Mutating an antibody Fv against an actinomycete DUF6879 protein

The binder covers a mostly helical face of a DUF6879 domain-containing protein from Actinomycetes, where charged side chains mingle with aromatic ones. All structures and binding effects here are computed estimates, and only experiment could confirm them.

Target sequence: MPKSPALDRSLGSRLSLDAYRREFRTRQWEIRGQESWKLERQQHFKEPGFPSWEAFNRGDWSEALTLIEAERDYLYEFSAQAARLGIDLYRVRVVEEPLDPYLQWELHLLRLREECGELIRVVGPEDVAPYESAGRLPEVVTLGDSLLYEVLYDDDGVLDGAIRYSDRETVNRWTSFIRDLYAKGEELHLYFDRKIAALTPPV

Starting design: VH: QVQLVQSGAEVKKPGSSVKVSCKASGYFGPFDFINWVRQAPGQGLEWMGEIYFFRGSPYYNEKFKAKATITADKSTSTAYMELSSLRSEDTAVYYCAREFYENGELNSYWGQGTTVTVSS VL: DIQMTQSPSSLSASVGDRVTITCRASQDISDFLNWYQQKPGKAPKLLIYYADELYSGVPSRFSGSGSGTDFTFTISSLQPEDIATYFCQQFSSYTTTFGGGTKVEIK

Co-folded model of the target and the binder:
């Protein structure tokens, strides 16, 4: 039975980009023994300041992949710390076909995140369509049962802060929703091997 | 128990440099940030920058970008700030500071401060 | 940079008085504001974080309120040990900034 969770922005607090980053970098570790659930719906973003994305954006695919691999030690240690705290990291990535060039790049990074310990599944647009009659699903990340961030992007697709929700009912509804989507999803490594691994560099 | 211990006071001549250390006792994870804050005599507090230990990546207040070099040694849980081309107006107390959550509670720690005096 | 205008710059009050200090941010900082106490020759000590959350071990006579651009710090009954300079700090932006401070004295 599909649930159509809503985000009532009157229950949220707008955070600037820097406020969001400062809060998230500390609060992500306070959810000992709990879960974080992420829904990524958009097919395209820009990530200025991230070296691998910048290499991808200028057309240097080989360097972009090398710079993703350079993240391995960081992602491994990050996931190891989460594991020591009993924190499970879940992600649902909505992937449309034909594949956006950004997603071809991002799925390599997500594959590395999965290798290091993040629990990632892919869903298609058909899995989210029942919930999008009133508009596209938001970008969401939860921290335990107490915080939800609606992640905001500007017109160019660049991260522009978040709306923070601490209403427990809202957080729980979205956690349940993302979990239900995850249950329908394909393990990222299976999707990747089938659809991504043999692709030629994006144009 | 986490404490931040800074290196001792320094008296320096104009034009020289100084390197202040800030060592965390106990476990100090690679995902921690150390901040540097200065206070000139009779003045308020100014944030100078911070460092992310895992990458050794400094982030500077633009005002201090040409003056300060912030580094870290994660194997010894020590942050450093080097001040170059010292001038009399660099005379101040320099603090390191750290905030983090542990067991659901905020923890705020400041070093004892390092007095740097620049005089001819 | 976000400017923090703190007032008054100094005040004198009697033991038992209610003391109020304000900070105004040059733009909306939501609740991303801390209050610190600093005694001469000592490092600042955190009193209030996220505008109104009392730091562990801080006496209940200290409180904070506000959101957006206008913030208030209150000592409900001033004690002799509260003689200090008090600072606000915003941490909403990349460059965190402090107010100019308020020196509190006993009259």
């Amino acid at each position: 039975m599909p649930k159509s969770p809503a985000l009532d922005r009157s229950l949220g607090s707008r955070l600037s980009l820097d406020a969001y980053r400062r809060e998230f970098r500390t609060r992500q570790w306070e959810i000992r023994g709990q879960e974080s659930w992420k829904l990524e719906r958009q097919q395209h973003f820009k990530e200025p300041g991230f070296p691998s994305w910048e290499a991808f954006n200028r057309g240097d695919w080989s360097e972009a992949l090398t710079l993703i691999e350079a993240e391995r030690d960081y992602l491994y240690e990050f996931s190891a710390q989460a594991a020591r705290l009993g924190i499970d990291l879940y992600r649902v990535r909505v992937v449309e076909e034909p594949l956006d060039p950004y997603l071809q790049w991002e799925l390599h990074l997500l594959r590395l995140r999965e290798e290091c310990g993040e629990l990632i599944r892919v869903v298609g647009p058909e899995d989210v369509a029942p919930y999008e009659s009133a508009g596209r699903l938001p970008e969401v990340v939860t921290l335990g049962d107490s915080l939800l961030y609606e992640v905001l992007y500007d017109d160019d697709g660049v991260l522009d802060g978040a709306i923070r929700y601490s209403d427990r009912e809202t957080v729980n509804r979205w956690t349940s929703f993302i979990r239900d989507l995850y249950a329908k999803g394909e393990e990222l490594h299976l999707y990747f091997d089938r659809k991504i691994a043999a692709l030629t560099p994006p144009v | 128990q986490v404490q931040l211990v800074q290196s001792g006071a320094e008296v320096k001549k104009p034009g020289s440099s100084v390197k202040v250390s800030c060592k965390a006792s106990g476990y100090f994870g690679p995902f921690d940030f150390i901040n540097w804050v200065r206070q000139a005599p009779g003045q308020g507090l100014e944030w100078m920058g911070e460092i992310y230990f895992f990458r050794g990546s400094p982030y500077y207040n633009e005002k201090f970008k040409a003056k300060a070099t912030i580094t870290a040694d994660k194997s010894t849980s020590t942050a450093y700030m080097e001040l170059s081309s010292l001038r009399s107006e660099d005379t101040a107390v320099y603090y390191c500071a750290r905030e983090f959550y542990e067991n659901g509670e905020l923890n705020s720690y400041w070093g004892q401060g390092t007095t740097v005096t620049v005089s001819s | 940079d976000i400017q923090m205008t703190q007032s008054p710059s100094s005040l004198s009050a009697s033991v038992g008085d209610r003391v109020t200090i304000t900070c105004r941010a040059s733009q909306d900082i939501s609740d991303f504001l801390n209050w610190y106490q600093q005694k001469p020759g000592k490092a600042p000590k955190l009193l209030i974080y996220y505008a109104d959350e009392l730091y562990s071990g801080v006496p209940s006579r200290f409180s904070g309120s506000g959101s957006g651009t206008d913030f208030t710090f209150t000592i409900s009954s001033l004690q002799p040990e509260d003689i200090a300079t008090y600072f606000c700090q915003q941490f909403s932006s990349y460059t965190t900034t402090f107010g100019g401070g308020t020196k509190v004295e006993i009259k």

Numbering is sequential along each chain rather than by an antibody scheme. Binder residues are marked heavy or light, and unmarked residues belong to the target. Each trial mutates the current lead, which at first is the starting design.

1. Problem: Heavy L106, in CDR-H3, has no lasting contact with the target. Does heavy L106Y enhance predicted binding? Solution: No, it is greatly diminished. The variant has no reliable placement on the target, and the contacts do not explain why.

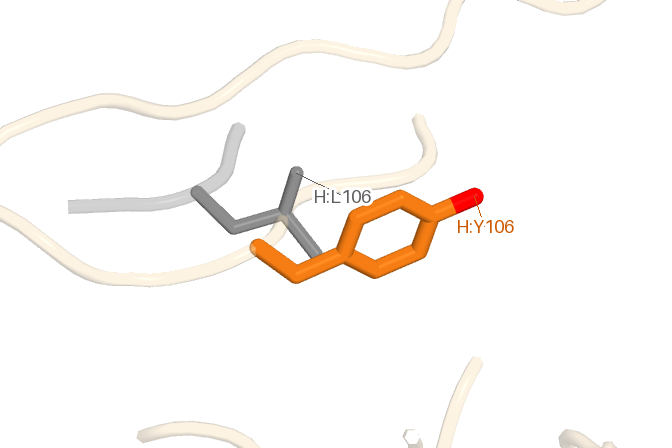
Heavy L106Y, with no target residue near enough to draw; close-ups show old side chains in gray, new ones in orange and target residues in blue. The close-ups each come from a single predicted structure, whose polar contacts are dashed; only those that persist from model to model count as bonds in the text.

2. Problem: Heavy F54, in CDR-H2, lies against D73, Y74 and E77. In CDR-L3, the backbone of light S92 hydrogen-bonds to S16 and A19, and that of light S93 to R22. Is the variant with heavy F54Y, light S92L and light S93A predicted to bind worse than the current lead? Solution: Yes, far worse. Its position on the target is uncertain, and no single mutation can be blamed.

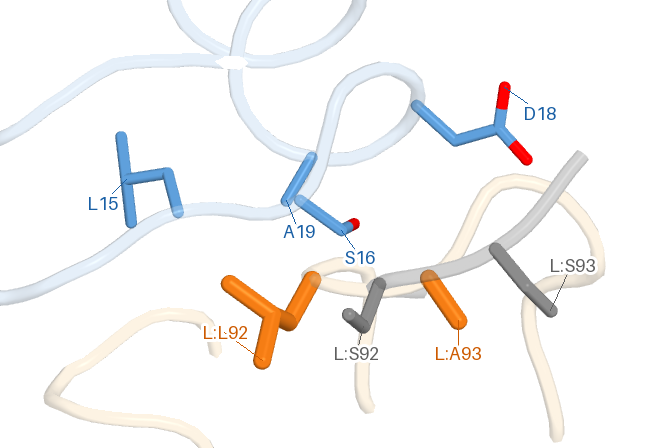
Light S92L and S93A near target L15, S16, D18 and A19.

3. Problem: Light S92 holds S16 and A19 through its backbone alone. Is this binder improved, in prediction, by light S92Y? Solution: It appears so. The tyrosine keeps the backbone bond to A19, rests against L15, S16 and A19, and hydrogen-bonds to the S16 backbone. Its ring probably covers nonpolar surface that serine leaves open. This variant becomes the current lead.

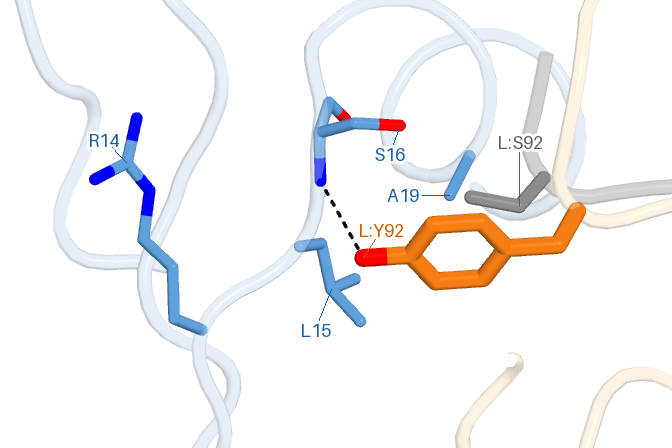
Light S92Y with target R14, L15, S16 and A19.

4. Problem: In the current lead, light S93 only grazes D18 and R22. Can the light S93I variant be expected to out-bind the lead? Solution: No, it falls far short, with no trustworthy binding arrangement. Isoleucine branches right beside the main chain, which may disturb a loop that binds largely through its backbone.

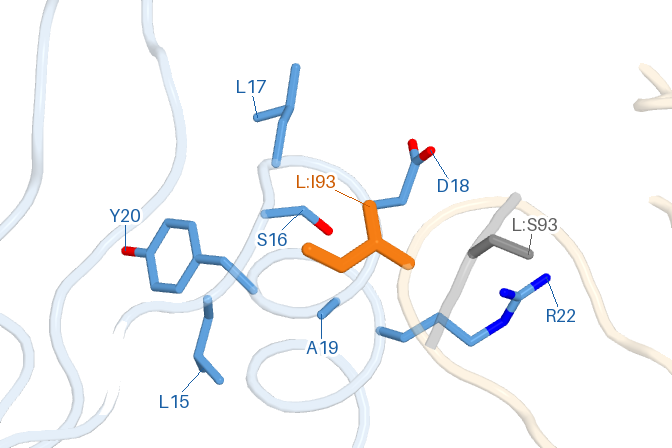
Light S93I, overlaid on the earlier design's pose, near target L15, S16, D18, A19 and R22.

5. Problem: Light F32, in CDR-L1, touches L15, A19 and E23. Light Y50, in CDR-L2, hydrogen-bonds to E23 and leans on it and R27, while light Y92 covers L15, S16 and A19. Do light F32Y, Y50F and Y92Q together enhance predicted binding? Solution: No, it is sharply diminished, and the complex cannot be modelled with confidence. Losing the light Y50 hydroxyl or the light Y92 ring could matter, but the effects cannot be separated.

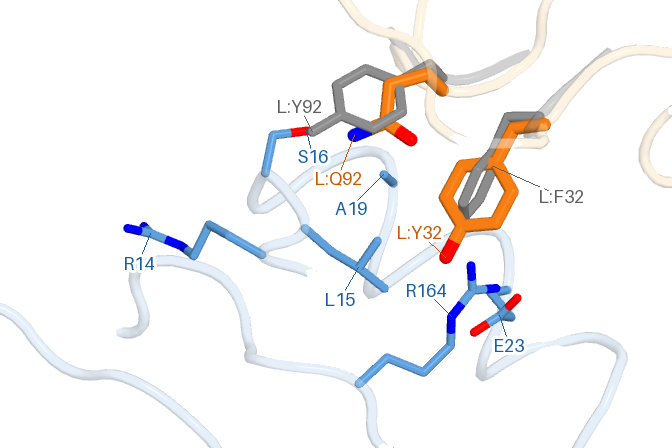
Light Y92Q and F32Y, overlaid on the earlier design's pose, near target L15, S16, A19, E23 and R164.

6. Problem: Heavy Y101, in CDR-H3, sits against T26, W29 and E30 and hydrogen-bonds to E30. Is the heavy Y101R variant predicted to bind worse than the current lead? Solution: Yes, much worse. No dependable complex emerges, although arginine might in principle pair with E30. The spot may need nonpolar contact more than a long, charged side chain.

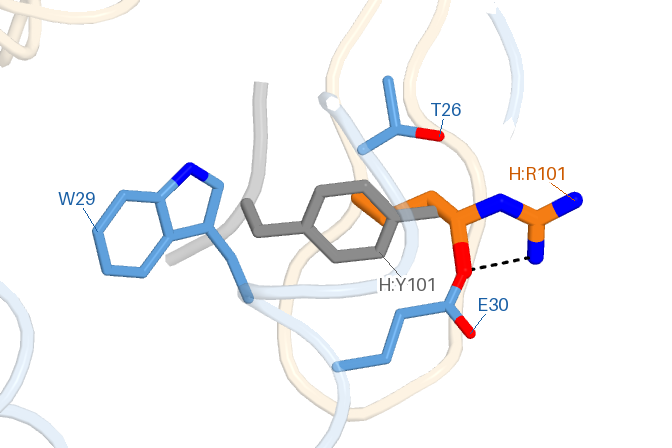
Heavy Y101R with target T26, W29 and E30.

7. Problem: Heavy F31, in CDR-H1, nestles among W29, Y74, E77, F78 and Q81. Is the modelled binder improved by heavy F31D? Solution: It appears so. The aspartate hydrogen-bonds to Q28 and Y74 and still lies against Y74. Heavy P30 now meets F78 and heavy Y27 engages R84, while heavy Y52 lets go of Y74. A small polar residue seems to let the loop settle differently, with a neighbor taking over some of the packing. Heavy F31D joins the current lead.

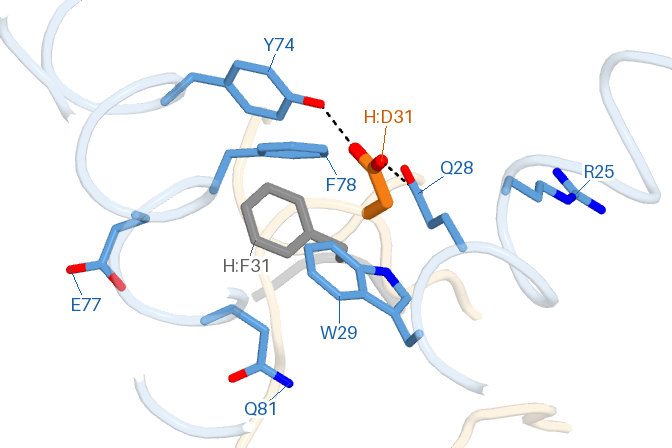
Heavy F31D with target Q28, W29, Y74, E77, F78 and Q81.

8. Problem: Heavy Y27, in CDR-H1, hydrogen-bonds to E77 and R84. Light Y50 contacts E23 and R27, and the light S93 backbone bonds to R22. Can the variant with heavy Y27H, light Y50K and light S93Y out-bind the current lead in prediction? Solution: No, it falls well short and finds no convincing placement. Lysine at light 50 gives up a ring and may bring positive charge near R27, though that is only one possible cause.

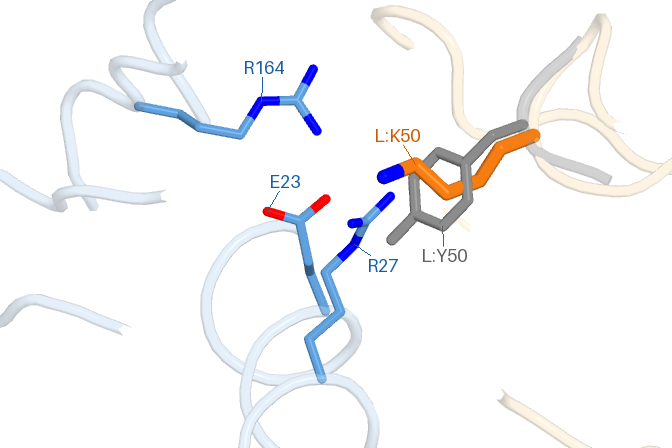
Light Y50K, overlaid on the earlier design's pose, with target E23, R27 and R164.

9. Problem: Heavy F33, in CDR-H1, rests on R25 and T26. Does heavy F33Y enhance predicted binding? Solution: No, it is essentially unaltered. Tyrosine touches the same residues and its hydroxyl gains no target partner, so the ring probably does the work. The lead keeps phenylalanine.

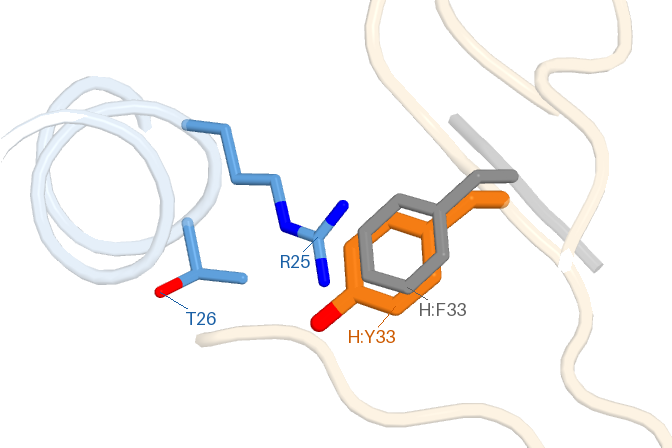
Heavy F33Y with target R25 and T26.

10. Problem: Heavy D31 hydrogen-bonds to Q28 and Y74. Is the heavy D31W variant expected to bind worse than the current lead? Solution: Yes, far worse, and where it would sit is unclear. Tryptophan removes the carboxylate and probably restores more bulk than this loop comfortably holds.

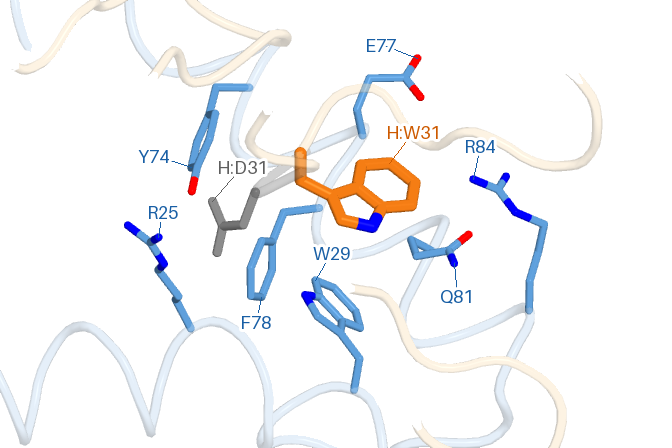
Heavy D31W near target W29, Y74, E77, F78 and Q81.

11. Problem: In CDR-H3, heavy Y101 touches T26 and E30, heavy N103 hydrogen-bonds to R32, and heavy L106 has no persistent partner on the target. Is this binder predicted to be improved by heavy Y101V, N103D and L106Y together? Solution: It appears so. The valine fits against T26, W29 and E30, the aspartate forms a salt bridge with R32, and the tyrosine just brushes T26. Light E53 gains a salt bridge to R27 and light S30 a hydrogen bond to S13, though light D31 comes close to the like-charged E23. The heavy E50 bridge to R22, the light Y50 hydrogen bond to E23 and the heavy Y27 packing against R84 are lost. Compact packing and better charge pairing are plausible reasons, but the credit belongs to the set, which even includes the mutation that fares badly alone in trial 1. All three enter the current lead.

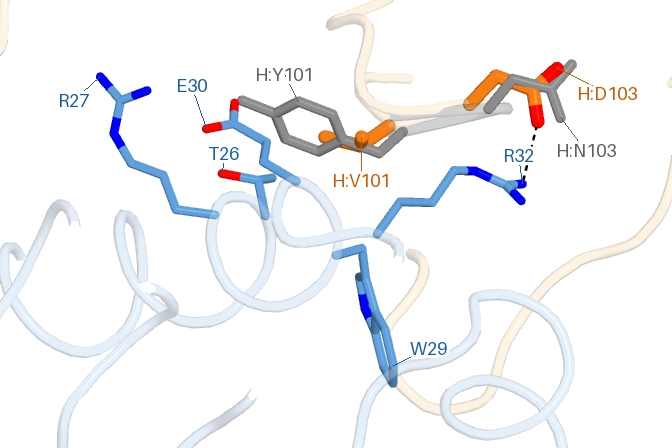
Heavy Y101V and N103D with target T26, R27, W29, E30 and R32.

12. Problem: Heavy F53, in CDR-H2, makes no regular target contact. Heavy V101 touches T26, W29 and E30, and light E53, in CDR-L2, pairs with R27. Can the variant with heavy F53P, heavy V101P and light E53K be expected to out-bind the current lead? Solution: No, it falls far short. Heavy P101 reaches only W29, and neither heavy P53 nor light K53 holds the target. CDR-H1 also shifts toward W29, losing its hydrogen bonds to Q28 and E77. The charge reversal and the backbone constraints of proline may both contribute.

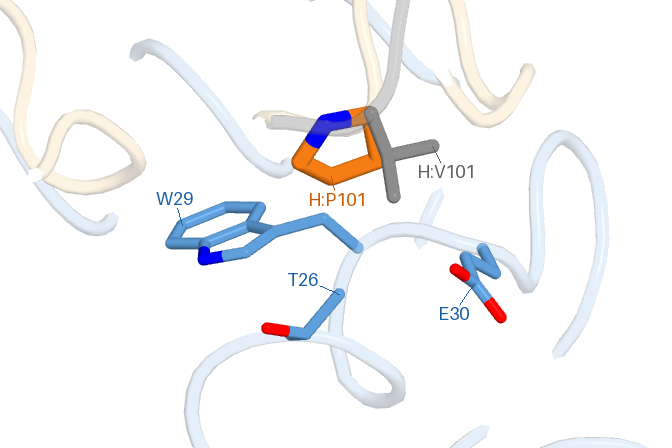
Heavy V101P with target T26, W29 and E30.

13. Problem: Light S93 bonds to R22 through its backbone. Does light S93Y by itself enhance predicted binding? Solution: No, it is essentially unaltered. The backbone bond survives, although light S30 loses its link to S13. Size alone therefore seems not to explain trial 4, and isoleucine's branching remains a possible reason. The lead keeps serine.

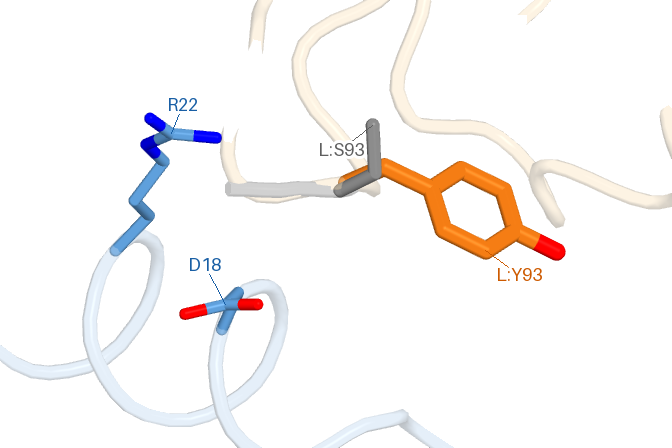
Light S93Y with target D18 and R22.

14. Problem: Heavy Y27 now hydrogen-bonds only to E77. Is the heavy Y27D variant predicted to bind worse than the current lead? Solution: No, it is about equivalent. The aspartate makes no lasting target contact, which suggests that the tyrosine's hydrogen bond adds little. The lead is unchanged.

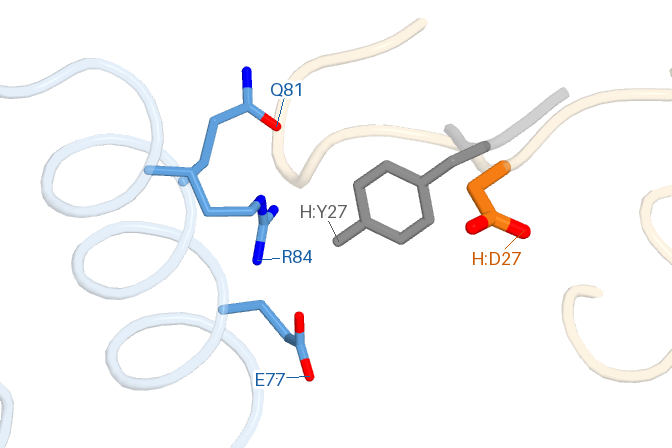
Heavy Y27D near target E77, Q81 and R84.

15. Problem: With CDR-H3 now altered, heavy D31 still bonds to Q28 and Y74. Is this version of the binder improved, in prediction, by heavy D31W? Solution: It appears not; binding worsens, though by less than in trial 10. Tryptophan occupies the patch that phenylalanine covers in the starting design: W29, Y74, E77, F78 and Q81. The aspartate's hydrogen bonds disappear, heavy P30 loses Y74 and E77, and heavy Y27 loses E77. Heavy E50 regains R22, but the large ring seems to cost its neighbors more than it supplies.

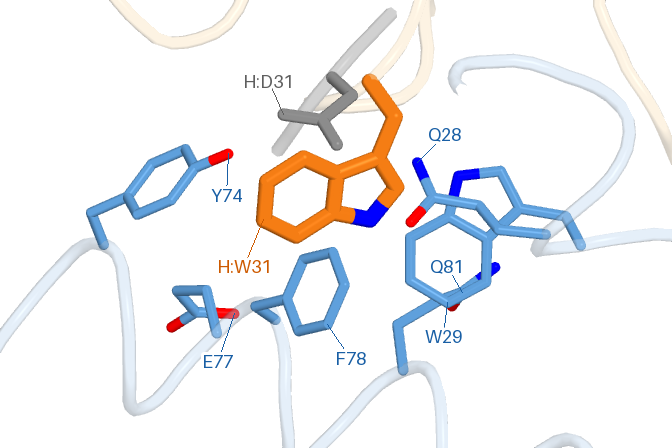
Heavy D31W with target Q28, W29, Y74, E77, F78 and Q81.

16. Problem: Heavy P30, in CDR-H1, lies against Y74, E77, F78 and Q81. Can the heavy P30Y variant out-bind the current lead in prediction? Solution: No, it falls short. Tyrosine keeps E77, F78 and Q81 but trades Y74 for W29. Heavy D31 also loses Y74, which bonds to heavy Y52 instead, and heavy Y27 loses E77. The compact, rigid proline probably helps position the aspartate beside it.

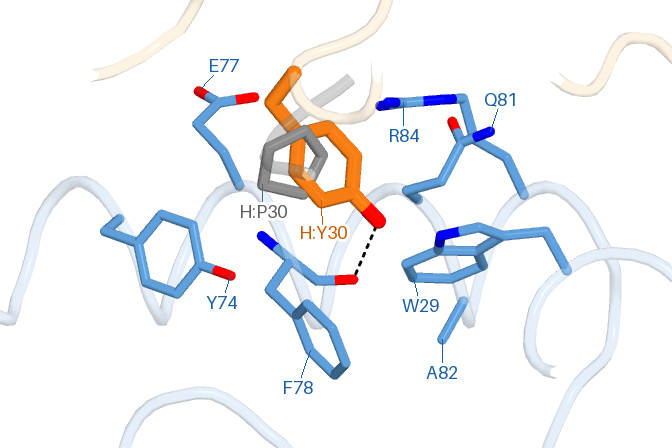
Heavy P30Y with target W29, Y74, E77, F78 and Q81.

17. Problem: Heavy F33 rests on R25. Light Y92 covers L15, S16 and A19 and hydrogen-bonds to the backbone of R14, S16 and A19. Light Y94 leans on D18 and bonds to D18 and R22 through its own backbone. Do heavy F33L, light Y92R and light Y94F together enhance predicted binding? Solution: No, it is greatly diminished. Heavy L33 still meets R25 and light F94 keeps its backbone bonds, but light R92 only skims S16, D18 and A19. The heavy E50 salt bridge to R25, the light S30 bond to S13 and the light Y50 contact with E23 also go. Given trial 3, losing light Y92 is the likeliest cause, though it is not isolated here.

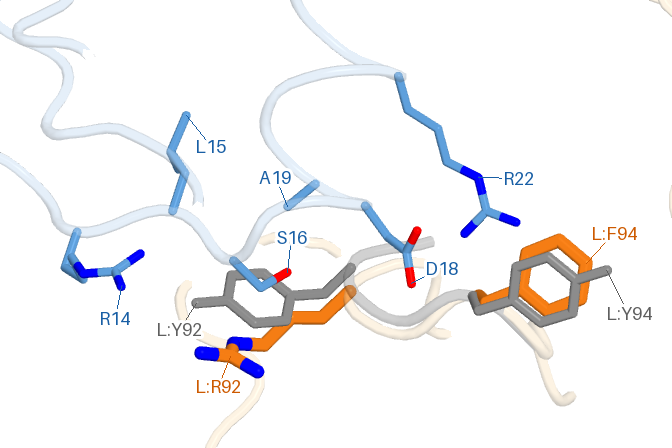
Light Y92R and Y94F with target R14, L15, S16, D18, A19 and R22.

The best design is the one from trial 11, carrying light S92Y and heavy F31D, Y101V, N103D and L106Y. It is predicted to bind far better than the starting design, and its interface is modelled with confidence.

Final design: VH: QVQLVQSGAEVKKPGSSVKVSCKASGYFGPDDFINWVRQAPGQGLEWMGEIYFFRGSPYYNEKFKAKATITADKSTSTAYMELSSLRSEDTAVYYCAREFVEDGEYNSYWGQGTTVTVSS VL: DIQMTQSPSSLSASVGDRVTITCRASQDISDFLNWYQQKPGKAPKLLIYYADELYSGVPSRFSGSGSGTDFTFTISSLQPEDIATYFCQQFYSYTTTFGGGTKVEIK

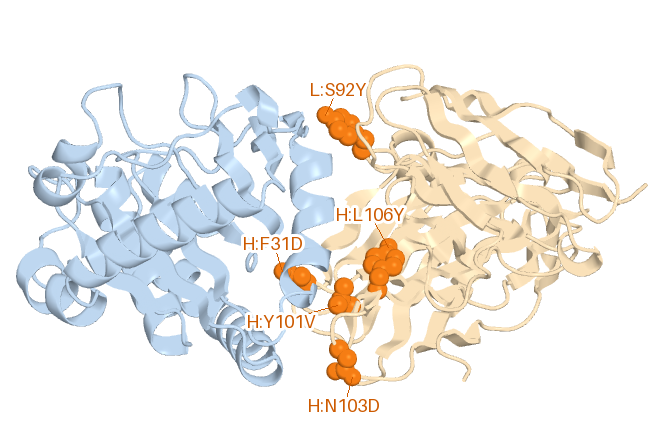
The whole final complex, with the target in pale blue, the binder in pale orange and side chains that differ from the start as orange spheres.

On this target, the predictions favor a tyrosine at light 92 over L15, S16 and A19, within a CDR-L3 whose backbone bonds to S16, D18, A19 and R22. Around Y74 they favor small residues, with proline at heavy 30 for packing and aspartate at heavy 31 for hydrogen bonds to Q28 and Y74. Valine at heavy 101, against T26, W29 and E30, is favored as a set with heavy D103 and Y106.

The best model also meets the target's charges with opposite ones: heavy E50 with R25, heavy D103 with R32, light E53 with R27, light D31 with R164 and heavy R55 with E71. Rings at heavy 54, light 32 and light 50 supply further packing, though none of these charges or rings is tested alone. There is some latitude at heavy 27 (tyrosine or aspartate), heavy 33 (phenylalanine or tyrosine) and light 93 (serine or tyrosine). The predictions argue against large aromatics at heavy 30 and 31, arginine at heavy 101, isoleucine at light 93 and heavy L106Y on its own. Combinations that replace light Y50 or Y92 are also best avoided.